The binder, a nanobody, covers a patch of loop and neighbouring helices on its target, an EXPERA domain-containing protein. The loop offers proline, glycines and a lysine, while the helices present aromatic and polar side chains.

Target sequence: MGKPYTHTPNSLFTLWLSVSLPLVLWDFSYVMLRPHSMPGGKYHLPWKPYALYCEIDLVYGFQHYYDGNGFNPAQSAMNFVETMGYFYYLWLVRGGTGEAGLLGVKKVVGKTAGKAVMVGLVACTATFWKTVIYWLIEILGGYKNIGHNDFNTIFWFWIMTNGPWLVLPLYGIYKFGSEIVEGLSGSEEVNGGKVE

Starting binder sequence: EVQLVESGGGVVQPGRSLRLSCAASGFDDDDSWGHWVRQAPGKGLEWIGNIDDDGDPYYNPSLKSLVTISRDDSTNTLYLQMNSLRAEDTAIYYCARVEPHFDYPGPEFNPSWGKGTLVTVSS

The predicted pose of the binder on its target:
Amino acid sequence: MGKPYTHTPNSLFTLWLSVSLPLVLWDFSYVMLRPHSMPGGKYHLPWKPYALYCEIDLVYGFQHYYDGNGFNPAQSAMNFVETMGYFYYLWLVRGGTGEAGLLGVKKVVGKTAGKAVMVGLVACTATFWKTVIYWLIEILGGYKNIGHNDFNTIFWFWIMTNGPWLVLPLYGIYKFGSEIVEGLSGSEEVNGGKVE
Amino acid sequence: EVQLVESGGGVVQPGRSLRLSCAASGFDDDDSWGHWVRQAPGKGLEWIGNIDDDGDPYYNPSLKSLVTISRDDSTNTLYLQMNSLRAEDTAIYYCARVEPHFDYPGPEFNPSWGKGTLVTVSS
């Protein structure tokens, strides 16, 4: 009889969620409140840094808005669904036992541990591929939205700001995926019982 | 109802400057924001820039070094200053006043547009 499956929330991944989820909600709100959130709008103040960012990444600018371009709203809708997945993960792991880590996360066991790891994997997979499409559209489209900038601007304001949404979800996929594989390997041992 | 009249267009030589005006008639809401857009022959609308209700301008990055947008609320007039004009700047130039609201539409759903003023940059 094996021990119940235990999931311990990864500290690096939890730190990333603590930073990334507020940023994603901030970005989501910008997109949902357009044009009022954009430069010159009644509610622009909370998104004042986006006045500069609209000039760097034209996906966030007025031309895309005026053309009725669906890309930014679609990315934003996916961000919202992903964020709900991450909140559900956090809710599951806050219900555990023992010492609380960042955001109140704890060890979880049994069915709750299995759910948490599956939710984490699904959410990270969604974030990773949603972000890959964001990068691929720009690259394969000939850099139409960022190509007017010099390299230093692209590096610091586009690559460094968008890169973590490739790298950290991929790390999450690896960590959650490895836990699932190890857990299933233990299940096989239990199910395989002695045969003579 | 707000009516917008663009003026100042015409034929101008390359390298010269031109200032367009957009006068509003009728009541105008002080919290609206002003836009300038243009349409070159055979092309779609290109956003030039806007100016908010506080007078802070924002520009299309491809045009930022060539244009200045300003407003005079005492006369309900928007201005577009264009410098170092090139043949590719030939277009019909439109102004718009857009009142903010929570619905998500393009400017064609909500704005008041002027009739446009033709600028031709030619030798």

All structures and binding outcomes here are computed, not measured in a laboratory. Numbering is sequential along each chain and follows no antibody scheme. Residues belong to the binder unless identified as the target's.

At the start, CDR1 and CDR2 lie over the target's Pro39 to Lys42 loop, and CDR3 reaches target Leu33, His36 and Tyr43. The framework meets a target helix carrying Glu55, Leu58, Phe62 and Gln63. Each variant is built from and compared with the current lead, initially this design.

## Variant 1

What does Tyr58→Asn do in CDR2?

Prediction: The variant binds more weakly in the model. Tyr58 rests against target Pro39 and Gly40, a surface that the small, polar asparagine probably covers less well. No reliable binding pose emerges to confirm this, and the starting design stays.

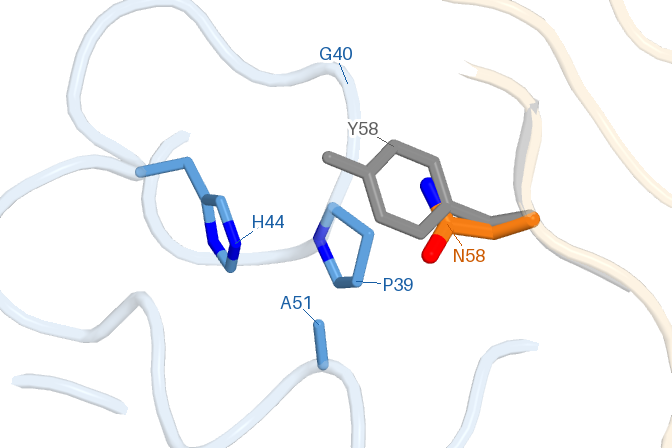
Tyr58→Asn, with the old side chain gray, the new one orange, and target Pro39, Gly40, His44 and Ala51 blue. Throughout, dashed lines are the polar contacts of just the one model drawn; a bond that most other predictions lack is treated as absent in the text.

## Variant 2

How does Asp31→Tyr in CDR1 fare?

Prediction: It is superior by the score and becomes the current lead. A salt bridge to target Lys42 disappears, and tyrosine finds no steady partner. Elsewhere, Val98 now meets target Pro35 and Pro111 meets target Tyr66, so the benefit may be indirect.

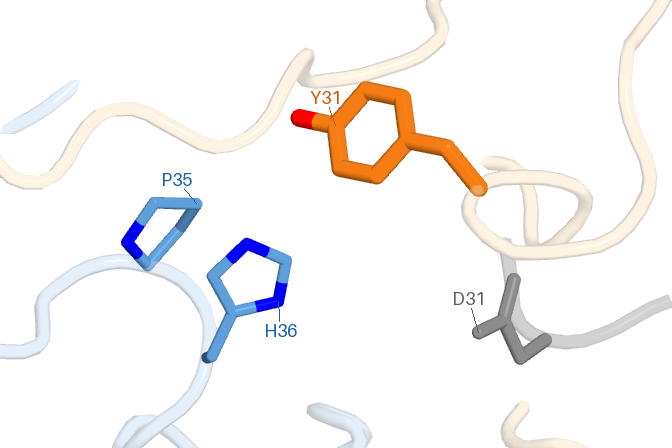
Asp31→Tyr, shown with target Pro35 and His36.

## Variant 3

What follows from Phe102→Trp + Tyr104→Met in CDR3?

Prediction: Computed binding is about the same, and neither mutation is kept. Tryptophan leans on target Leu33 as phenylalanine does. Methionine gives up the tyrosine's contact with target Pro73, while Trp33 gains a hydrogen bond to the backbone of target Gly40. These changes may offset each other.

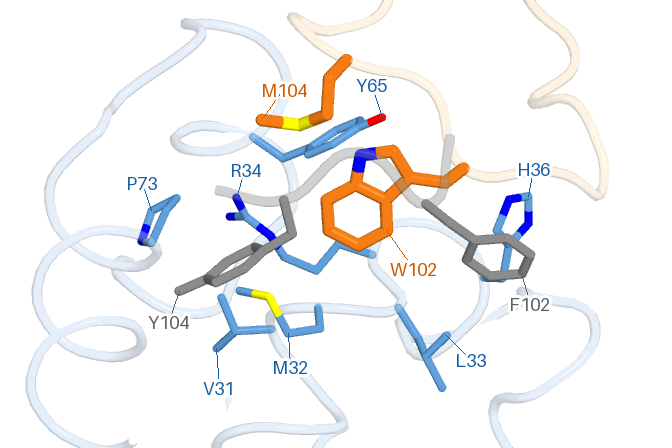
Phe102→Trp + Tyr104→Met, with target residues including Leu33, His36 and Pro73.

## Variant 4

Does Glu108→Trp in CDR3 change anything?

Prediction: The variant is roughly level by the score and is not adopted. Neither side chain makes lasting contact with the target here, which may be why exchanging a charge for a large ring matters so little.

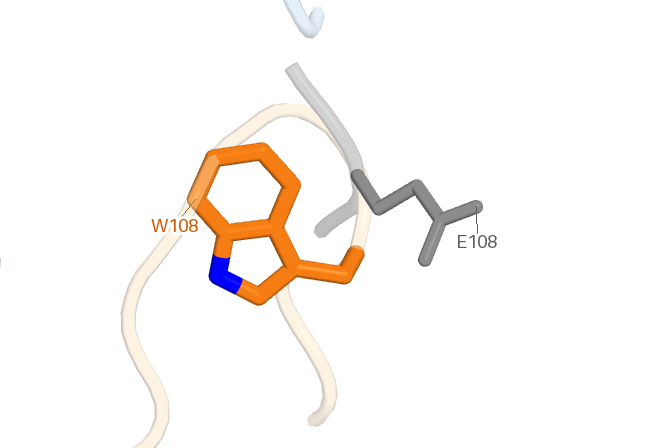
Glu108→Trp, with no target residue near enough to draw.

## Variant 5

How does His35→Met + Tyr58→His + Pro100→Phe + Tyr104→Gln, spanning all three CDRs, compare?

Prediction: It is far inferior by the score and is set aside. In the current lead, His35 touches target Phe62 and hydrogen-bonds to target Tyr66, while Tyr58 covers target Pro39, Gly40 and Ala51. Pro100 grazes target His36, and Tyr104 meets target Pro73. The variant has no dependable pose, and no single mutation can be blamed.

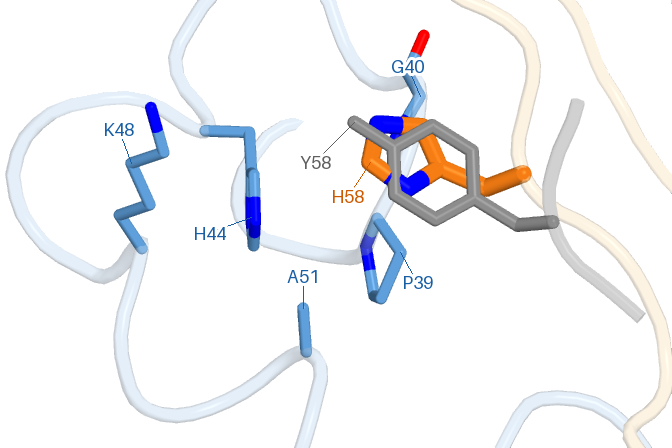
Tyr58→His, with target residues including Pro39, Gly40 and Ala51.

## Variant 6

What happens when Tyr31→Ala trims this CDR1 side chain to a methyl group?

Prediction: Modelled binding is essentially unchanged, so Tyr31 stays. The tyrosine has no stable contact, and alanine only brushes target Lys42. The contacts of Val98 with target Pro35 and Pro111 with target Tyr66 vanish at no clear cost, suggesting that neither they nor the ring explain variant 2.

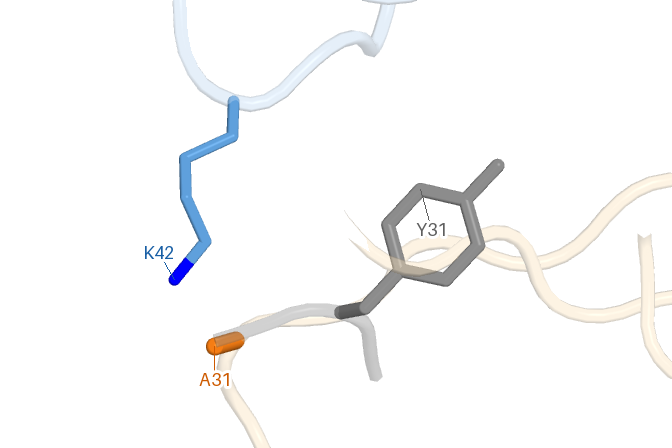
Tyr31→Ala, shown with target Lys42.

## Variant 7

What is the effect of Tyr58→Leu + Tyr104→Phe + Phe109→Glu + Pro111→Gln?

Prediction: The variant is expected to bind more weakly, and the current lead holds. Besides altering Tyr58, it changes the CDR3 residues lying against target Pro73, Tyr65 and Tyr66. Glutamate and glutamine may suit those tyrosine rings poorly, but the model cannot place this binder with confidence, and the four effects are not separable.

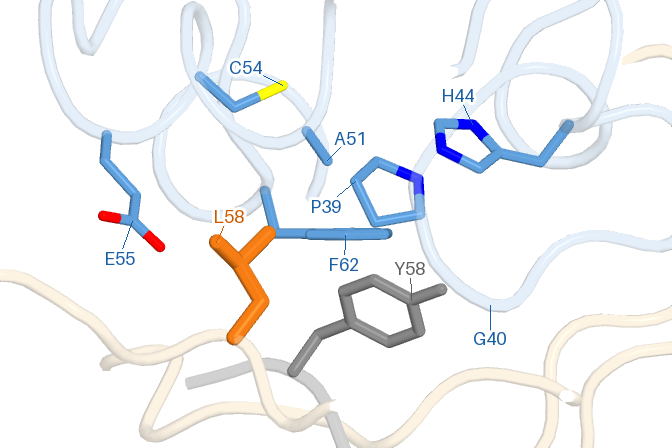
Tyr58→Leu, with target residues including Pro39, Glu55 and Phe62.

## Variant 8

What does Ser32→Glu do in CDR1?

Prediction: This variant is predicted to bind more tightly and becomes the current lead. Serine has no steady partner, whereas glutamate lies against target His36, Gly41 and Lys42, hydrogen-bonding to that histidine and to the lysine's backbone. Its longer reach and hydrogen-bond-accepting carboxylate probably explain the gain, which comes although Pro111 leaves target Tyr66.

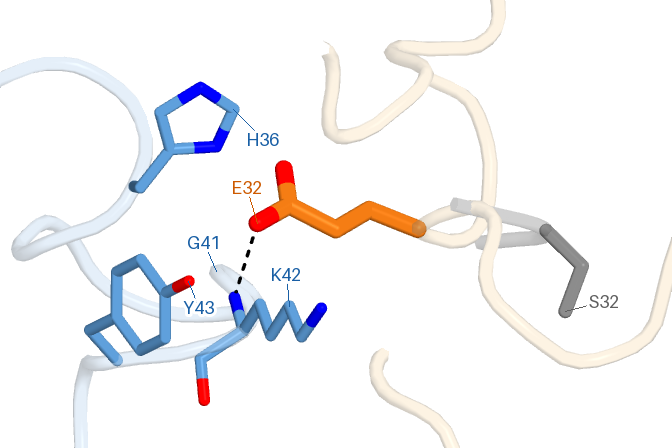
Ser32→Glu, with target His36, Gly41, Lys42 and Tyr43.

## Variant 9

How does Tyr58→Leu fare on its own?

Prediction: It is inferior by the score, so Tyr58 remains. Leucine still touches target Pro39 but trades target Gly40 and Ala51 for Glu55 and Phe62. Asp52 also leaves target Gly40, and the framework contacts of Trp47 and Pro61 shift. A branched hydrophobic group apparently cannot stand in for the flat ring against this loop.

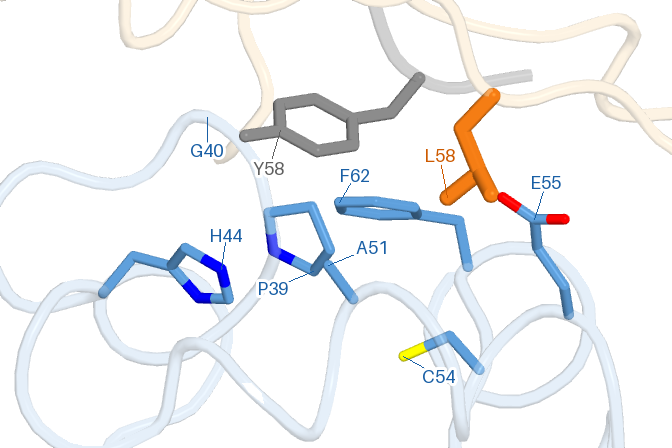
Tyr58→Leu, with target residues including Pro39, Gly40, Ala51 and Phe62.

## Variant 10

What if Tyr58→Gly removes the side chain altogether?

Prediction: The variant is computed to bind far more weakly and is dropped. No trustworthy pose is found. Glycine leaves nothing to cover target Pro39, Gly40 and Ala51, and its flexibility may also loosen CDR2.

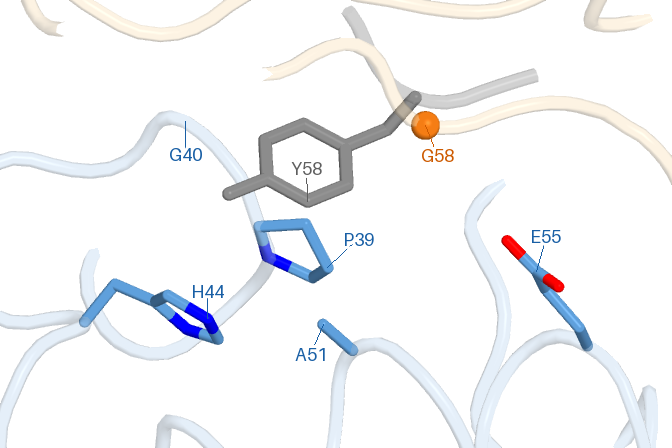
Tyr58→Gly, with target residues including Pro39, Gly40 and Ala51.

## Variant 11

What comes of Glu32→Ala + Tyr58→Leu + Glu99→Arg + Asp103→Pro?

Prediction: The combination is far inferior by the score, and none of it is kept. Without a reliable pose, the causes are uncertain. Alanine cannot make Glu32's side-chain hydrogen bonds, and Leu58 is already unfavorable alone. In CDR3, Glu99 only skims target His36 and Asp103 has no steady partner, though reversing a charge and adding proline could disturb that loop.

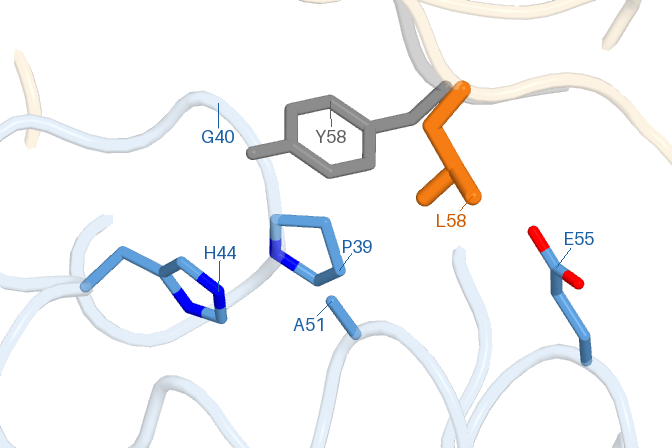
Tyr58→Leu, with target residues including Pro39, Gly40 and Glu55.

## Variant 12

How does Val98→Phe, at the base of CDR3, affect binding?

Prediction: The variant is expected to bind more tightly and takes over as the current lead. Valine makes no persistent contact in the preceding lead, while phenylalanine reaches target Pro35, Tyr65 and Tyr66. Proline and tyrosine rings are good partners for an aromatic side chain, which plausibly fills space that valine leaves open.

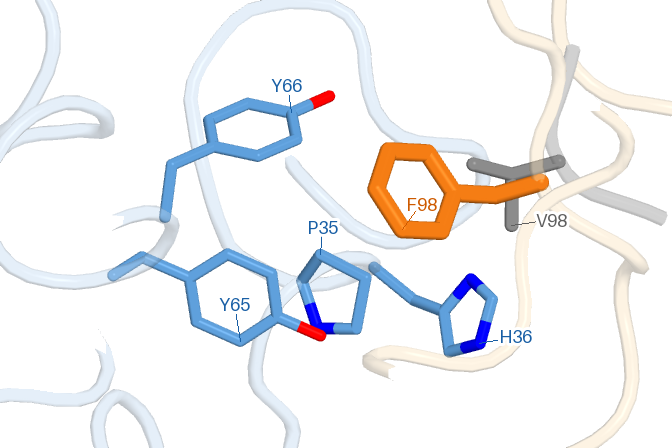
Val98→Phe, with target Pro35, His36, Tyr65 and Tyr66.

## Variant 13

Where does Tyr58→Thr leave the design?

Prediction: It is far inferior by the score, and tyrosine is retained. Threonine keeps the contact with target Pro39 but loses target Gly40 and Ala51. The short, branched side chain seems unable to span the surface that the ring covers.

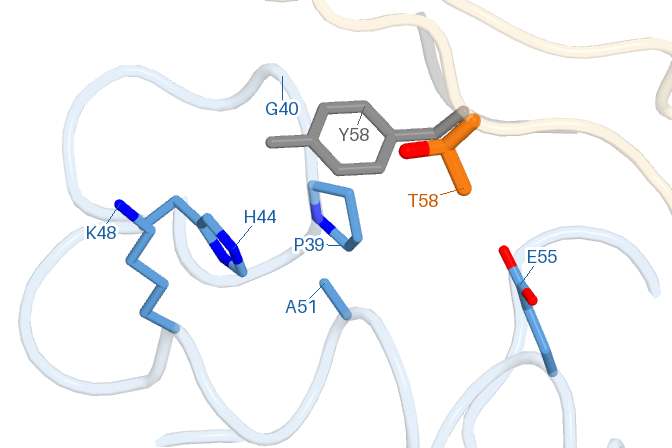
Tyr58→Thr, with target residues including Pro39, Gly40 and Ala51.

## Variant 14

What does Phe102→Leu + Glu108→Trp do in CDR3?

Prediction: The variant is predicted to bind more tightly, and both mutations carry forward. Leu102 keeps the phenylalanine's contact with target Tyr43 but not with target Leu33. Where Glu108 has no stable partner, tryptophan lies against target Tyr65, Gly68 and Pro73. His35 also gains a hydrogen bond to target Tyr66. Since Glu108→Trp is neutral in variant 4, any benefit from it may depend on Leu102 or on the mutations adopted in between.

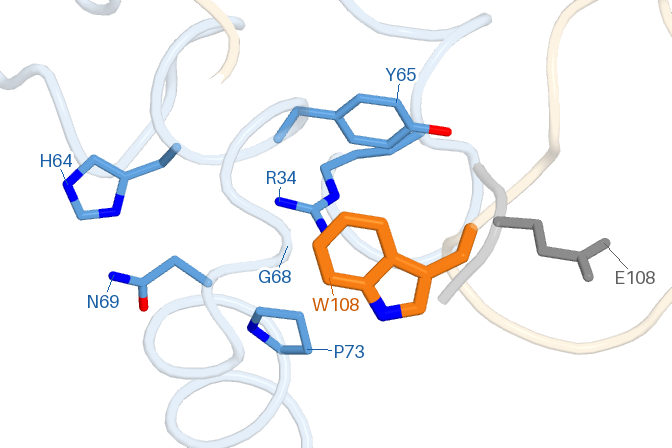
Glu108→Trp, with target residues including Tyr65, Gly68 and Pro73.

## Variant 15

How does Asn50→Leu + Tyr58→Ser + Trp108→Leu + Phe109→Val compare?

Prediction: It is inferior by the score and is not adopted. In CDR2, Leu50 touches target Pro39 and Phe62 but forfeits asparagine's hydrogen bond to that proline's backbone, and Ser58 scarcely reaches the proline. In CDR3, Leu108 loses the tryptophan's contacts. Val109 keeps target Pro35 and a backbone hydrogen bond to target Tyr65, but loses target Arg34 and His36. Shrinking three aromatic residues probably contributes, despite a new backbone hydrogen bond from His101 to target His36.

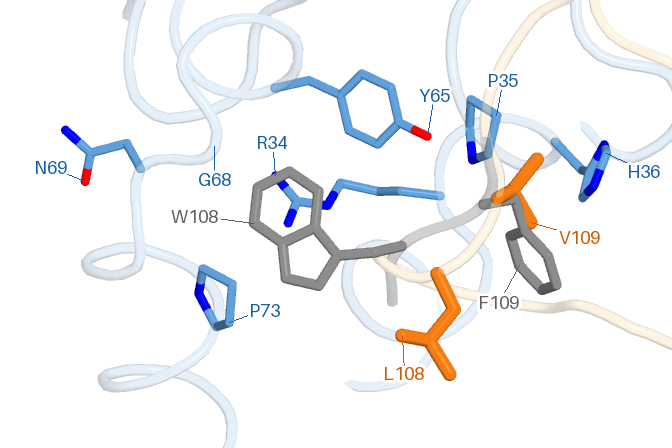
Trp108→Leu + Phe109→Val, with target residues including Pro35, Tyr65 and Pro73.

## Variant 16

What results from Tyr104→Ser in CDR3?

Prediction: The variant is about even by the score, so Tyr104 stays. Neither residue engages the target steadily in this setting, which fits a tolerant position. Nearby, Pro100 gains contact with target His36, while Pro107, Trp108 and Phe109 shed some packing, with little net effect.

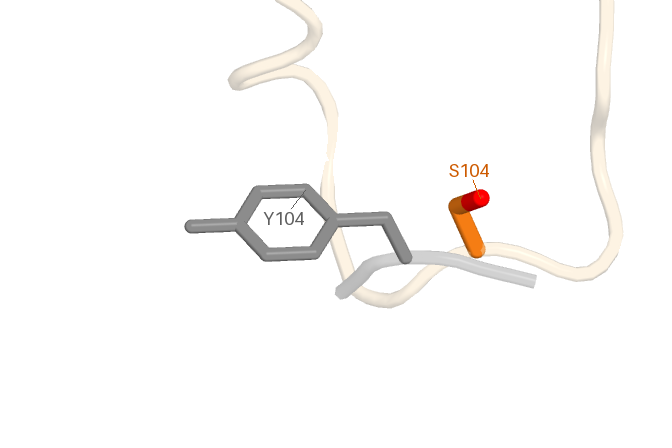
Tyr104→Ser, with no target residue within drawing distance.

## Variant 17

What is the effect of Tyr31→Asp + Glu99→Ser + Leu102→Phe + Pro107→Arg?

Prediction: The variant is superior by the score and becomes the current lead. The mutated residues' own contacts do not explain this. Asp31, Ser99 and Phe102 only graze target Lys42, His36 and Tyr43, respectively, and Arg107 loses proline's contacts with target Val31 and Pro73. However, Trp108 leaves target Tyr65 and Pro73 for target Leu33 and a hydrogen bond to the backbone of target Arg34. A rearranged CDR3 may be responsible, though no one mutation can take the credit.

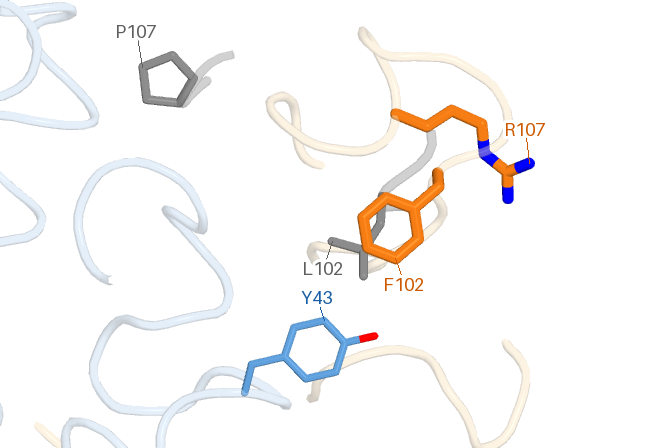
Leu102→Phe + Pro107→Arg, shown with target Tyr43.

## Variant 18

How does Asp29→Phe + Asp31→Tyr + Asp53→Glu + Ser99→Ile fare?

Prediction: It is predicted to bind far more weakly, and the current lead stands. In that lead, target Lys42 has a backbone hydrogen bond with Asp29, a salt bridge with Asp53 and a glancing contact with Asp31, while Ser99 brushes target His36. Replacing two acids with rings and lengthening the third may disrupt the lysine's surroundings, but there is no convincing pose to check this against.

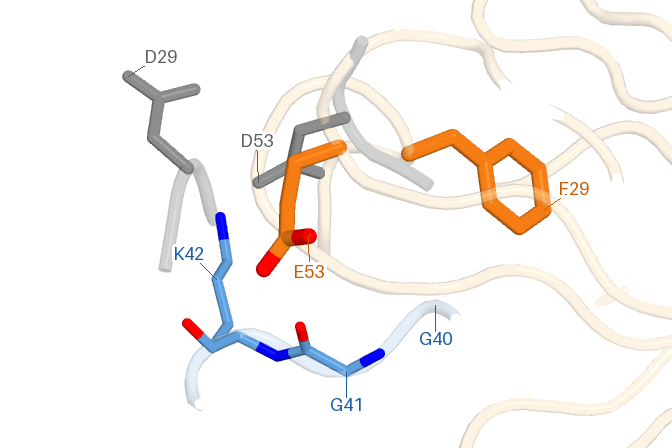
Asp29→Phe + Asp53→Glu, with target Gly40, Gly41 and Lys42.

## What the target wants

Variant 17 is the best design overall, far superior to the start by the score. It carries Ser32→Glu + Val98→Phe + Glu99→Ser + Pro107→Arg + Glu108→Trp, with positions 31 and 102 back at their starting residues, and its interface is modelled with confidence.

Final binder sequence: EVQLVESGGGVVQPGRSLRLSCAASGFDDDDEWGHWVRQAPGKGLEWIGNIDDDGDPYYNPSLKSLVTISRDDSTNTLYLQMNSLRAEDTAIYYCARFSPHFDYPGRWFNPSWGKGTLVTVSS

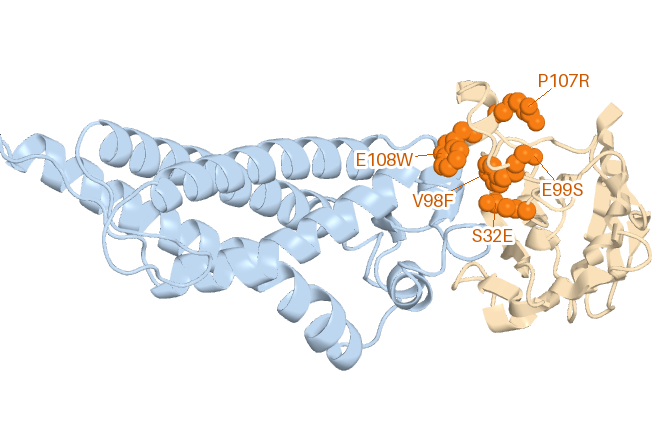
The whole final complex, with the target pale blue, the binder pale orange and side chains that differ from the start as orange spheres.

The predictions favor tyrosine at position 58, covering target Pro39, Gly40 and Ala51. They also favor a long hydrogen-bond acceptor at 32, reaching target His36 and Lys42, and an aromatic ring at 98, against target Pro35, Tyr65 and Tyr66. Single mutations support all three preferences.

Evidence is less direct, coming from combined mutations, for Trp108 beside target Leu33, His36 and Tyr43, and for Phe109 next to target Tyr65. The same holds for the hydrogen-bonding His35 and Asn50, and for Asp29 and Asp53 around target Lys42. The framework adds Trp47 against target Phe62 and Tyr66, and a salt bridge from Lys64 to target Glu55, although no variant tests these.

Positions 31, 102 and 104 appear more tolerant. The predictions argue against replacing Tyr58 with a small or aliphatic residue and, more tentatively, against stripping several interface rings at once or disturbing the acidic group of residues around target Lys42.